# Editing a minibinder against a Faecalibacterium HD-superfamily hydrolase

The target was an HD-superfamily hydrolase from Faecalibacterium.

Target sequence: MDEATRISLKDQFNSLLVRAIEGRRGGMALMRVLEELDFYNSPASAKHHLNVPGGLVLHSLNVARAALELCDKMPQFAKCNKGAVLTAALLHDVCKAGQYIKKPDGSYRYEDSHLMGHGEASVSIIKDWIFLTDTEALAIRWHMGAYSGEQDWGTLSKVYDRCPEALCLHMADMIATHIMEVEE

Starting binder sequence: SSKEKKKFKKYLKNSLDSLGDFLSDLLEEVLEESDDDDDDAKKLKKYAKKALSLIKEFEDFISDDDVSEKDIKKAFNKAQLKIIKAFRKFSR

Structure prediction before any mutation:
């Protein structure tokens, strides 16, 4: 992925993010923090698709596009708050920013410096700078779905019942990863 | 908790149905770009049969009251990936 493409992706992401969090105190600070965390130049994974600079921002955009399409096309998600879905999708993986260390051979290794759950880390980072609605926080917190580590198996059922946006985001993440980001 | 487990199983099965339907619609859109209508219809039919079979396998697996929550969660993620893989196979 060349630099011109990364700049374009950053502009697309910021354009959507500004609209999604319009009117929230701290929005400009959050955008600066994403720059400081190197979000726009981070890969989405160490070894899989989008394991290149800019992969993380592209993945976040792909998830946002898939999530909004699920809201538009699936009756199960017709009641989802699309603004909340967009915000959660754009920010769900912010915890990955700066967590990939480039090796001498050009590949990446993942080094988790947060030492907390994936969704929990993203919520924690975002909440330092902007308000998240309960819907957005739940969607981000539980976007890993069954991999949440929750032992009270009734909790995920309650989350999906109260917050269909969380399941929508989870499915969008699966679609982005396994359909949109897979080369032919 | 037995009641909650049953409700969760139903929710997961319905979610796989929804995913299957969404990917069917997406497959139709992707195939329209190929200009081979007879082959497209065959691929759509094959995908639909495969997706229904995979959802049935999941439903049968979780129908046992003794299946653990961990195994239900694992089976759900596996079923999602299998349905997605079926979509990719027939989208080529």
């Amino acid at each position: 992925m060349d630099e011109a493409t990364r700049i374009s992706l950053k502009d697309q992401f910021n354009s959507l993010l500004v609209r999604a969090i319009e009117g929230r105190r701290g929005g400009m600070a959050l955008m600066r923090v994403l720059e400081e965390l190197d979000f726009y130049n981070s890969p989405a994974s160490a070894k899989h698709h989008l394991n290149v600079p800019g992969g993380l921002v592209l993945h976040s955009l792909n998830v946002a596009r898939a999530a909004l399409e699920l809201c538009d096309k699936m009756p199960q998600f017709a009641k989802c708050n699309k603004g909340a879905v967009l915000t959660a999708a754009l920010l769900h993986d912010v915890c990955k920013a700066g967590q990939y260390i480039k090796k001498p051979d050009g590949s990446y290794r993942y080094e988790d410096s947060h030492l907390m759950g994936h969704g929990e880390a993203s919520v924690s980072i975002i909440k330092d700078w902007i308000f998240l609605t309960d819907t957005e926080a739940l969607a981000i917190r539980w976007h890993m779905g069954a991999y949440s580590g929750e032992q009270d198996w009734g909790t995920l059922s309650k989350v999906y019942d109260r917050c269909p946006e969380a399941l929508c985001l989870h499915m969008a993440d699966m679609i982005a990863t396994h359909i949109m980001e897979v080369e032919e | 908790s037995s009641k909650e487990k049953k409700k969760f199983k139903k929710y997961l099965k319905n979610s796989l149905d929804s995913l299957g339907d969404f990917l069917s619609d997406l497959l139709e859109e992707v195939l329209e770009e190929s200009d081979d209508d007879d082959d497209d219809a065959k691929k759509l039919k094959k995908y639909a049969k495969k997706a229904l079979s995979l959802i049935k396998e999941f439903e049968d697996f979780i129908s046992d009251d003794d299946v653990s929550e961990k195994d239900i969660k694992k089976a759900f993620n596996k079923a999602q990936l299998k349905i997605i893989k079926a979509f990719r196979k027939f989208s080529r």

The structures and binding effects described here, however plausible, were computed and not measured.

Mutant 1. The edit Glu69→Val, in binder helix 3, replaced a glutamate that lay against the target's Trp153 and hydrogen-bonded to its backbone and side chain. The mutant gave a predicted gain in affinity and became the incumbent, the design on which further edits were made. Val69 nestled against target Trp153 and Leu156, while binder Glu4 picked up contacts with target Trp153 and Gly154. This greasy patch probably suited a small nonpolar side chain better than a charged one, even at the price of the hydrogen bonds.

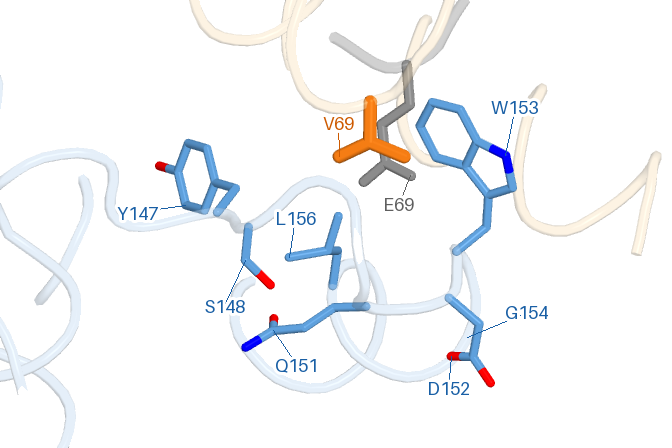
Binder Glu69→Val, with the old side chain in gray, the new one in orange, and target residues including Trp153, Gly154 and Leu156 in blue. Throughout, dashed lines are the polar contacts of just the one model drawn; only those that persist from model to model count as bonds in the text.

Mutant 2. Val67→Ala shortened a binder loop residue that grazed target Trp153, and Ile84→Met changed a helix 3 residue seated against target Met174, His178 and Ile179. With both applied, binding was expected to weaken sharply, and the incumbent stayed. The mutant could not be placed reliably on the target, so there were no new contacts to interpret, and neither edit could be blamed individually.

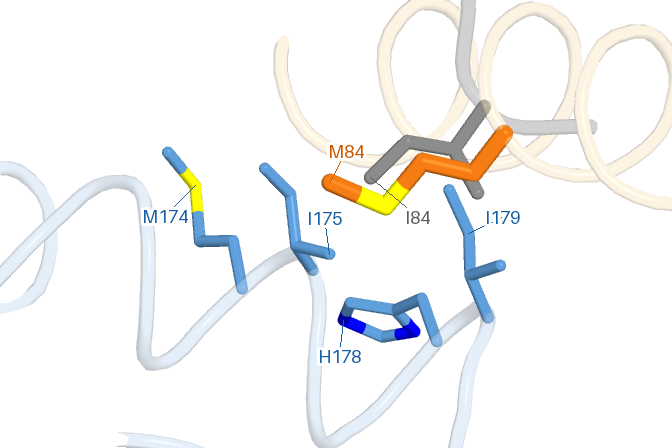
Binder Ile84→Met beside target Met174, Ile175, His178 and Ile179.

Mutant 3. Arg88→Leu replaced an arginine near the end of binder helix 3 that leaned on target Val182. The mutant was predicted to bind far less strongly than the incumbent and was dropped. No dependable complex emerged. Although leucine might seem a natural partner for valine, the position may have needed arginine's reach or its charged tip.

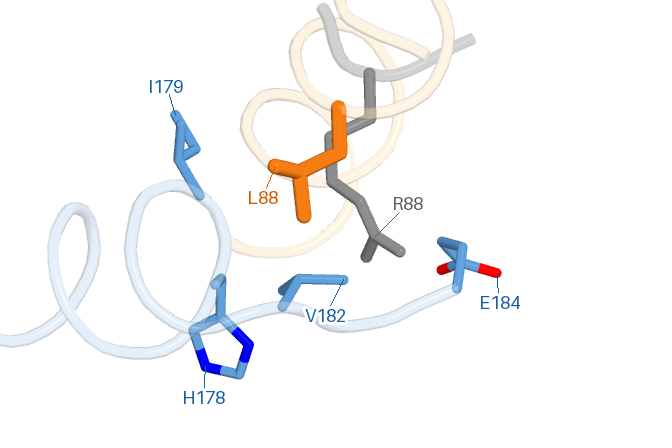
Binder Arg88→Leu, overlaid on the earlier design's pose, with target His178, Ile179, Val182 and Glu184.

Mutant 4. Phe22→Leu, Lys73→Glu and Asn77→Ser came together. In binder helix 1, Phe22 had covered the target's Glu69, Leu70, Lys73, Met74 and Ile175. In helix 3, the binder's own Lys73 had rested on target Ala146 and Tyr147, hydrogen-bonding to the latter's backbone, while binder Asn77 had hydrogen-bonded to target His170. The computed verdict was a probable large loss of affinity, so none was kept. The binding mode became uncertain. Removing a well-surrounded ring, reversing a charge and shortening a hydrogen-bonding side chain could each have contributed.

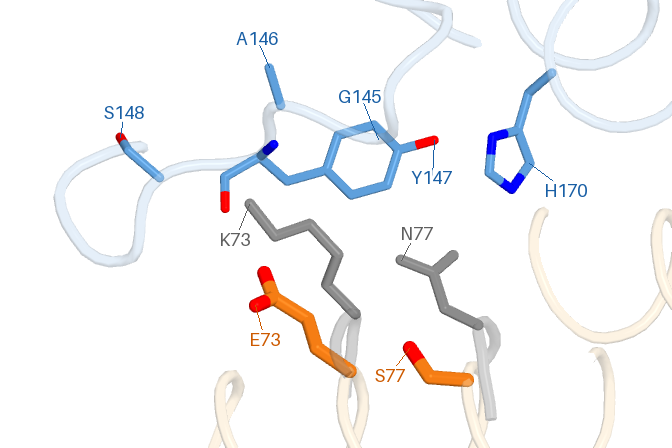
Binder Lys73→Glu and Asn77→Ser, overlaid on the earlier design's pose, near target Ala146, Tyr147 and His170.

Mutant 5. Glu4→Phe altered a residue at the start of binder helix 1 that touched target Trp153 and Gly154. With the incumbent as the baseline, the edit greatly lowered predicted affinity and was discarded. No convincing bound arrangement was found. The rigid ring may have been hard to accommodate, or the glutamate may have helped stabilize the beginning of the helix, as acidic residues often do.

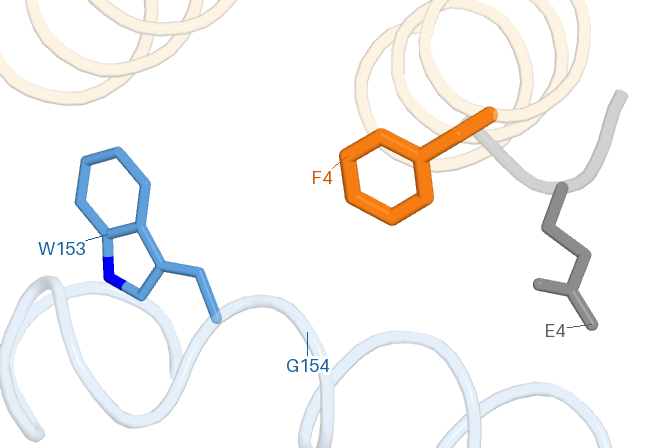
Binder Glu4→Phe next to target Trp153 and Gly154.

Mutant 6. Lys73→Arg, Gln80→Glu and Ile84→Tyr all fell in binder helix 3. The lysine had contacted target Ala146 and Tyr147, the glutamine had hydrogen-bonded to target His170, and the isoleucine had sat against target Met174, His178 and Ile179. The mutant gave a large predicted loss, leaving the incumbent in place. Without a trustworthy complex, the cause remained open, though a new charge at position 80 or a bulky ring at 84 could have fitted poorly on this largely nonpolar surface.

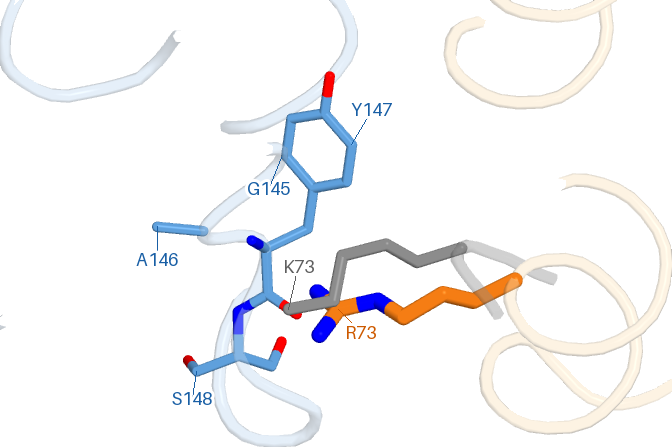
Binder Lys73→Arg, overlaid on the earlier design's pose, with target Gly145, Ala146, Tyr147 and Ser148.

Mutant 7. Ser15→Thr added a methyl group to a residue in binder helix 1 that hydrogen-bonded to target Gln76. Once it was applied, binding was expected to strengthen, and the mutant became the incumbent. Thr15 lay against target Met171 instead of making that hydrogen bond, and binder Glu4 lost touch with target Trp153. The extra methyl group probably supplied a useful nonpolar contact with the methionine while adding little bulk.

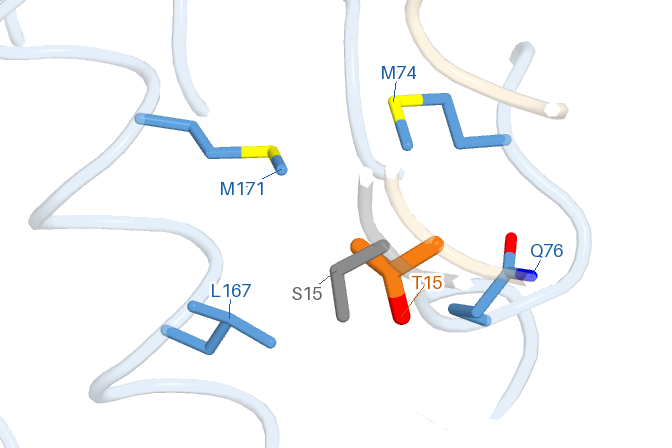
Binder Ser15→Thr among target Met74, Gln76, Leu167 and Met171.

Mutant 8. Gln80→Leu and Lys89→Arg were paired in binder helix 3. The glutamine had hydrogen-bonded to target His170 and touched target Met174, whereas the lysine had no consistent partner. The mutant was modelled as binding much less strongly than the incumbent and was set aside. Its position on the target was unresolved, so contacts could not show whether one edit or the combination was responsible.

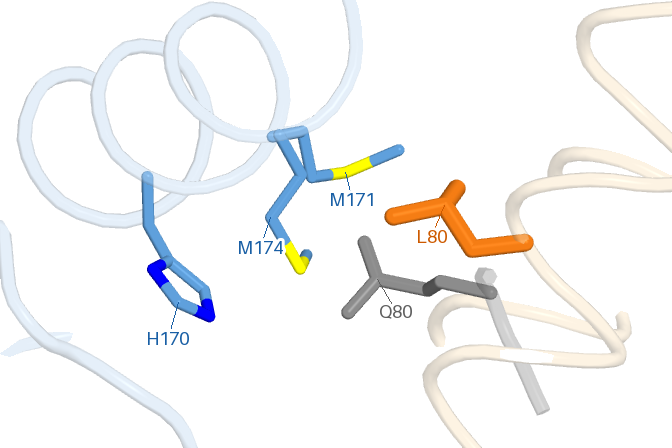
Binder Gln80→Leu facing target His170, Met171 and Met174.

Mutant 9. Leu23→Met changed a residue in binder helix 1 that only brushed target Ile179. Relative to the incumbent, the edit lowered predicted affinity steeply and was not retained. No reliable complex was obtained, and so light an original contact did not explain so large an effect. Leucine's branched shape may have mattered to the packing of the binder's own helices.

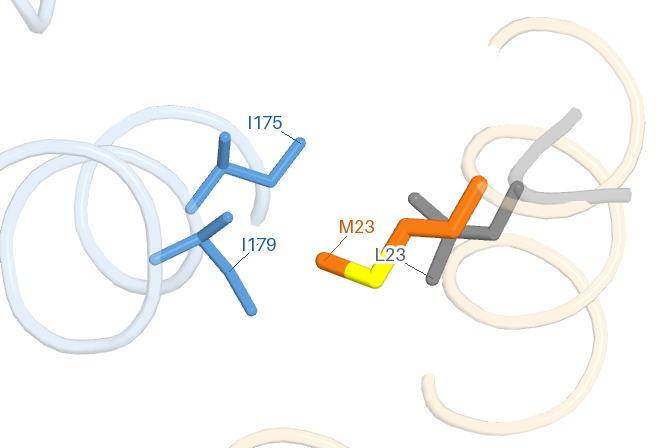
Binder Leu23→Met near target Ile175 and Ile179.

Mutant 10. Phe8→Ile and Asn14→Ile were made in binder helix 1. The phenylalanine had spread across target Trp153, Leu156, Ser157 and Tyr160, and the asparagine had made a backbone hydrogen bond to target Gln76. The prediction pointed to a heavy loss of affinity, and the incumbent stood. The mutant found no well-defined seat on the target. Isoleucine may have failed to cover the surface that the ring had spanned, although the edit at position 14 could also have mattered.

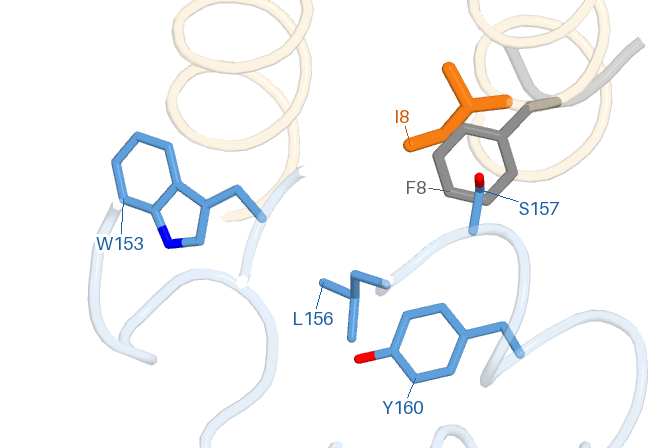
Binder Phe8→Ile with target Trp153, Leu156, Ser157 and Tyr160.

Mutant 11. Phe8→Leu, Leu23→Tyr and Gln80→Met involved both contacting helices of the binder. The phenylalanine had lain on target Trp153, Leu156, Ser157 and Tyr160, the leucine had skimmed target Ile179, and the glutamine had engaged target His170 and Met174. The mutant showed a large predicted drop in affinity and was discarded. Its binding geometry was again uncertain. Another loss on replacing binder Phe8 was consistent with a preference for the ring, but the accompanying edits prevented a firm conclusion.

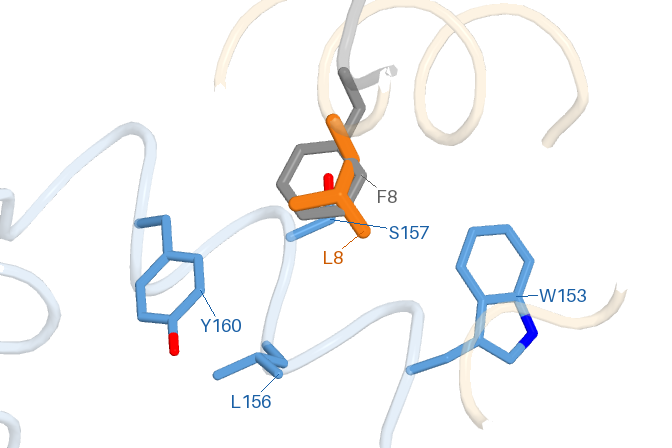
Binder Phe8→Leu with target Trp153, Leu156, Ser157 and Tyr160.

Mutant 12. Leu26→Lys in binder helix 1 was combined with Lys73→Leu and Ile84→Met in helix 3. Binder Leu26 had no lasting target contact, binder Lys73 by now rested on target Leu156, and binder Ile84 met target Met174, His178 and Ile179. With these edits applied, binding was expected to strengthen greatly, and all three passed into the new incumbent. Lys26 formed a salt bridge with the target's Glu69, Leu73 settled among target Trp153, Leu156 and Tyr160, and Met84 reached target Met174, Ile175 and Ile179. Binder Tyr11, Ser18 and Leu23 gained packing against target Gln76, Met74 and Ile179, respectively. Meanwhile, binder Lys5 and Phe8 let go of target Trp153, and Phe8 also left target Leu156. Matching charge to charge and nonpolar side chains to nonpolar patches probably helped, but no edit could take sole credit. Ile84→Met had also appeared in mutant 2, showing that one edit could belong to mutants with opposite predicted outcomes.

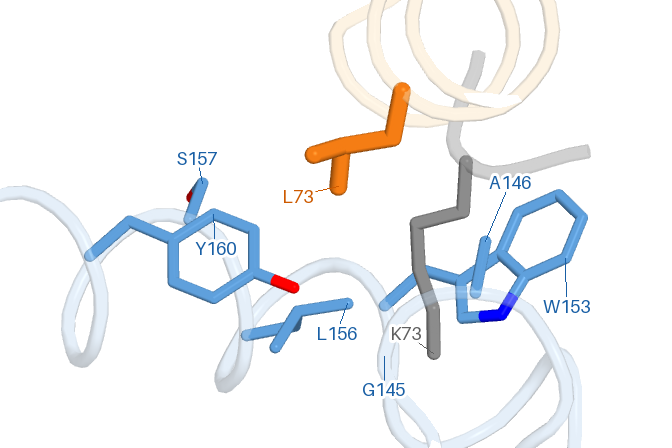
Binder Lys73→Leu with target residues including Ala146, Trp153, Leu156 and Tyr160.

Mutant 13. Tyr11→Gln replaced a ring in binder helix 1 that lay against target Gln76 and Leu167. The mutant was predicted to bind far more weakly than the incumbent and was not kept. Gln11 touched target Tyr160 and hydrogen-bonded to its backbone, binder Lys7 gained a salt bridge to target Asp161, and binder Thr15 gained a hydrogen bond to target Gln76. However, binder Asn14 lost its backbone hydrogen bond to that glutamine, and binder Asn77 and Gln80 lost their packing against target Tyr147 and Met174, respectively. The new polar interactions apparently could not make up for the ring and the contacts that went with it.

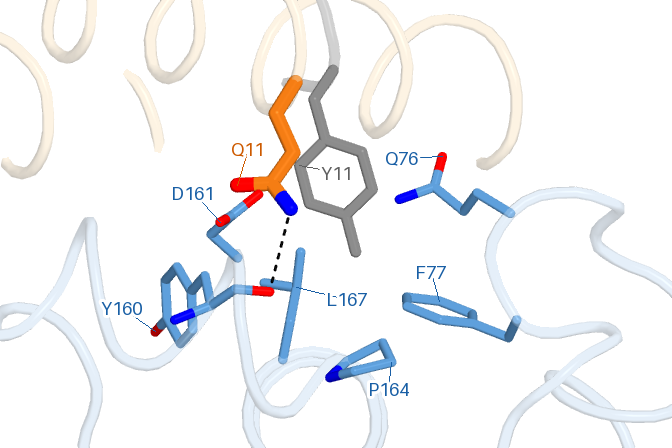
Binder Tyr11→Gln amid target residues including Gln76, Tyr160, Asp161 and Leu167.

Mutant 14. Leu19→Phe enlarged a residue in binder helix 1 that touched target Met171. Alongside it, Gln80→Leu replaced the helix 3 glutamine that hydrogen-bonded to target His170 and rested on target Met174. The computed verdict was a likely gain in affinity, making this mutant the incumbent. Phe19 spanned target Met74, Met171 and Ile175, and Leu80 met target Met171 and Met174. Binder Phe22 and Lys26 added packing against target Met74 and Glu69, respectively, and binder Glu29 formed a salt bridge with target Lys73. In exchange, the binder lost Asn77's hydrogen bond to target Tyr147, Leu81's contact with target Met174 and Arg92's salt bridge to target Glu184. Fuller coverage of the methionine-rich surface probably outweighed those losses. Since Gln80→Leu had also been part of mutant 8, any benefit from it may have depended on the surrounding edits.

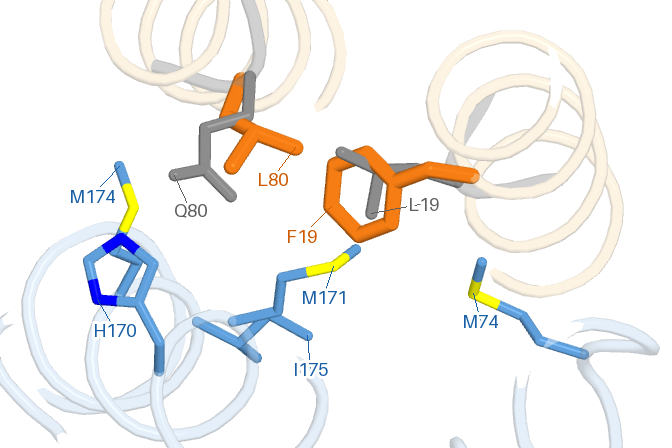
Binder Leu19→Phe and Gln80→Leu with target Met74, His170, Met171, Met174 and Ile175.

Mutant 15. Val69→Thr revisited a position in binder helix 3 that now made only glancing contact with target Trp153 and Ser157. Compared with the incumbent, the edit kept predicted affinity near baseline, and valine was retained. Thr69 grazed the same residues. Threonine's similar size and branching probably sufficed at such a lightly engaged position.

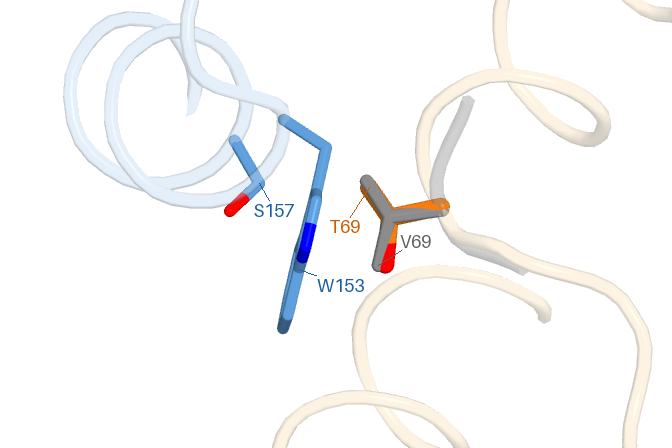
Binder Val69→Thr beside target Trp153 and Ser157.

Mutant 16. Phe22→Tyr added a hydroxyl to the ring in binder helix 1 that covered target Glu69, Leu70, Lys73 and Met74. The mutant came out roughly level in predicted affinity, so the incumbent stayed. Tyr22 hydrogen-bonded to target Glu69 and still lay against target Glu69, Leu70 and Lys73, but no longer Met74. The new bond may have offset the lost packing, or simply added little in competition with water.

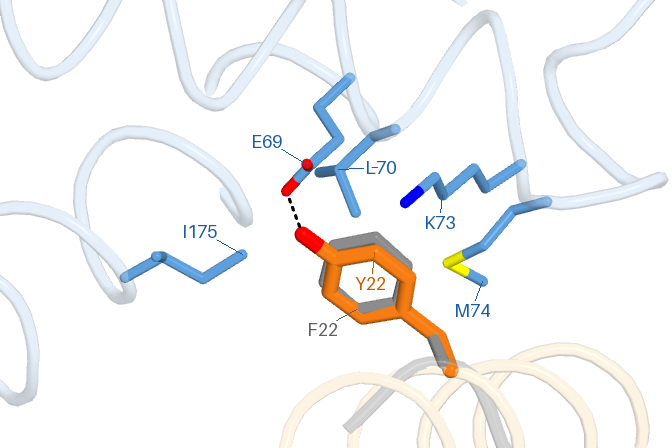
Binder Phe22→Tyr with target Glu69, Leu70, Lys73, Met74 and Ile175.

The best design overall was mutant 14, carrying Ser15→Thr, Leu19→Phe, Leu26→Lys, Glu69→Val, Lys73→Leu, Gln80→Leu and Ile84→Met. It was predicted to bind far better than the starting design, with a confidently modelled interface.

Final binder sequence: SSKEKKKFKKYLKNTLDSFGDFLSDKLEEVLEESDDDDDDAKKLKKYAKKALSLIKEFEDFISDDDVSVKDILKAFNKALLKIMKAFRKFSR

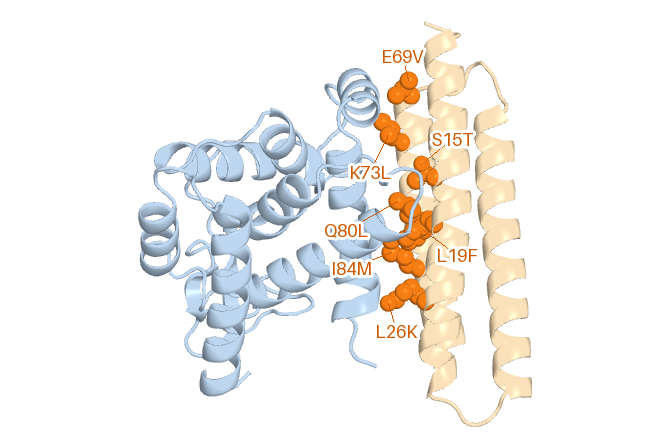
The whole final complex, with the target in pale blue, the binder in pale orange and the side chains that differ from the start as orange spheres.

For this target, the predictions favored a broad nonpolar face built from binder helices 1 and 3. At its center, a small threonine at 15, an aromatic ring at 19, leucine at 80 and methionine at 84 together covered target Met74, Met171, Met174, Ile175 and Ile179. Near target Trp153, Leu156 and Tyr160, the favored binder had leucine at 73 and a compact, uncharged valine or threonine at 69. Binder rings extended the face, with Phe8 on target Ser157 and Tyr160, Tyr11 and Phe76 on target Leu167, phenylalanine or tyrosine at 22 on target Leu70, and Phe87 on target Ile179. Polar partners completed it: binder Lys26 and Glu29 paired with target Glu69 and Lys73, binder Asn14 and Ser18 hydrogen-bonded to target Gln76, and binder Asn77 and Arg88 did so to target His170 and the backbone of His178, respectively.

The clearest binder edits to avoid were Tyr11→Gln, Arg88→Leu, Leu23→Met and Glu4→Phe, each of which alone brought a large predicted loss. Replacing binder Phe8 also looked risky, though it was never tested alone. Added hydrophobicity was therefore not enough in itself: the predictions favored nonpolar side chains that fitted the target's nonpolar patches, with the existing aromatic contacts preserved and complementary charges at the edge.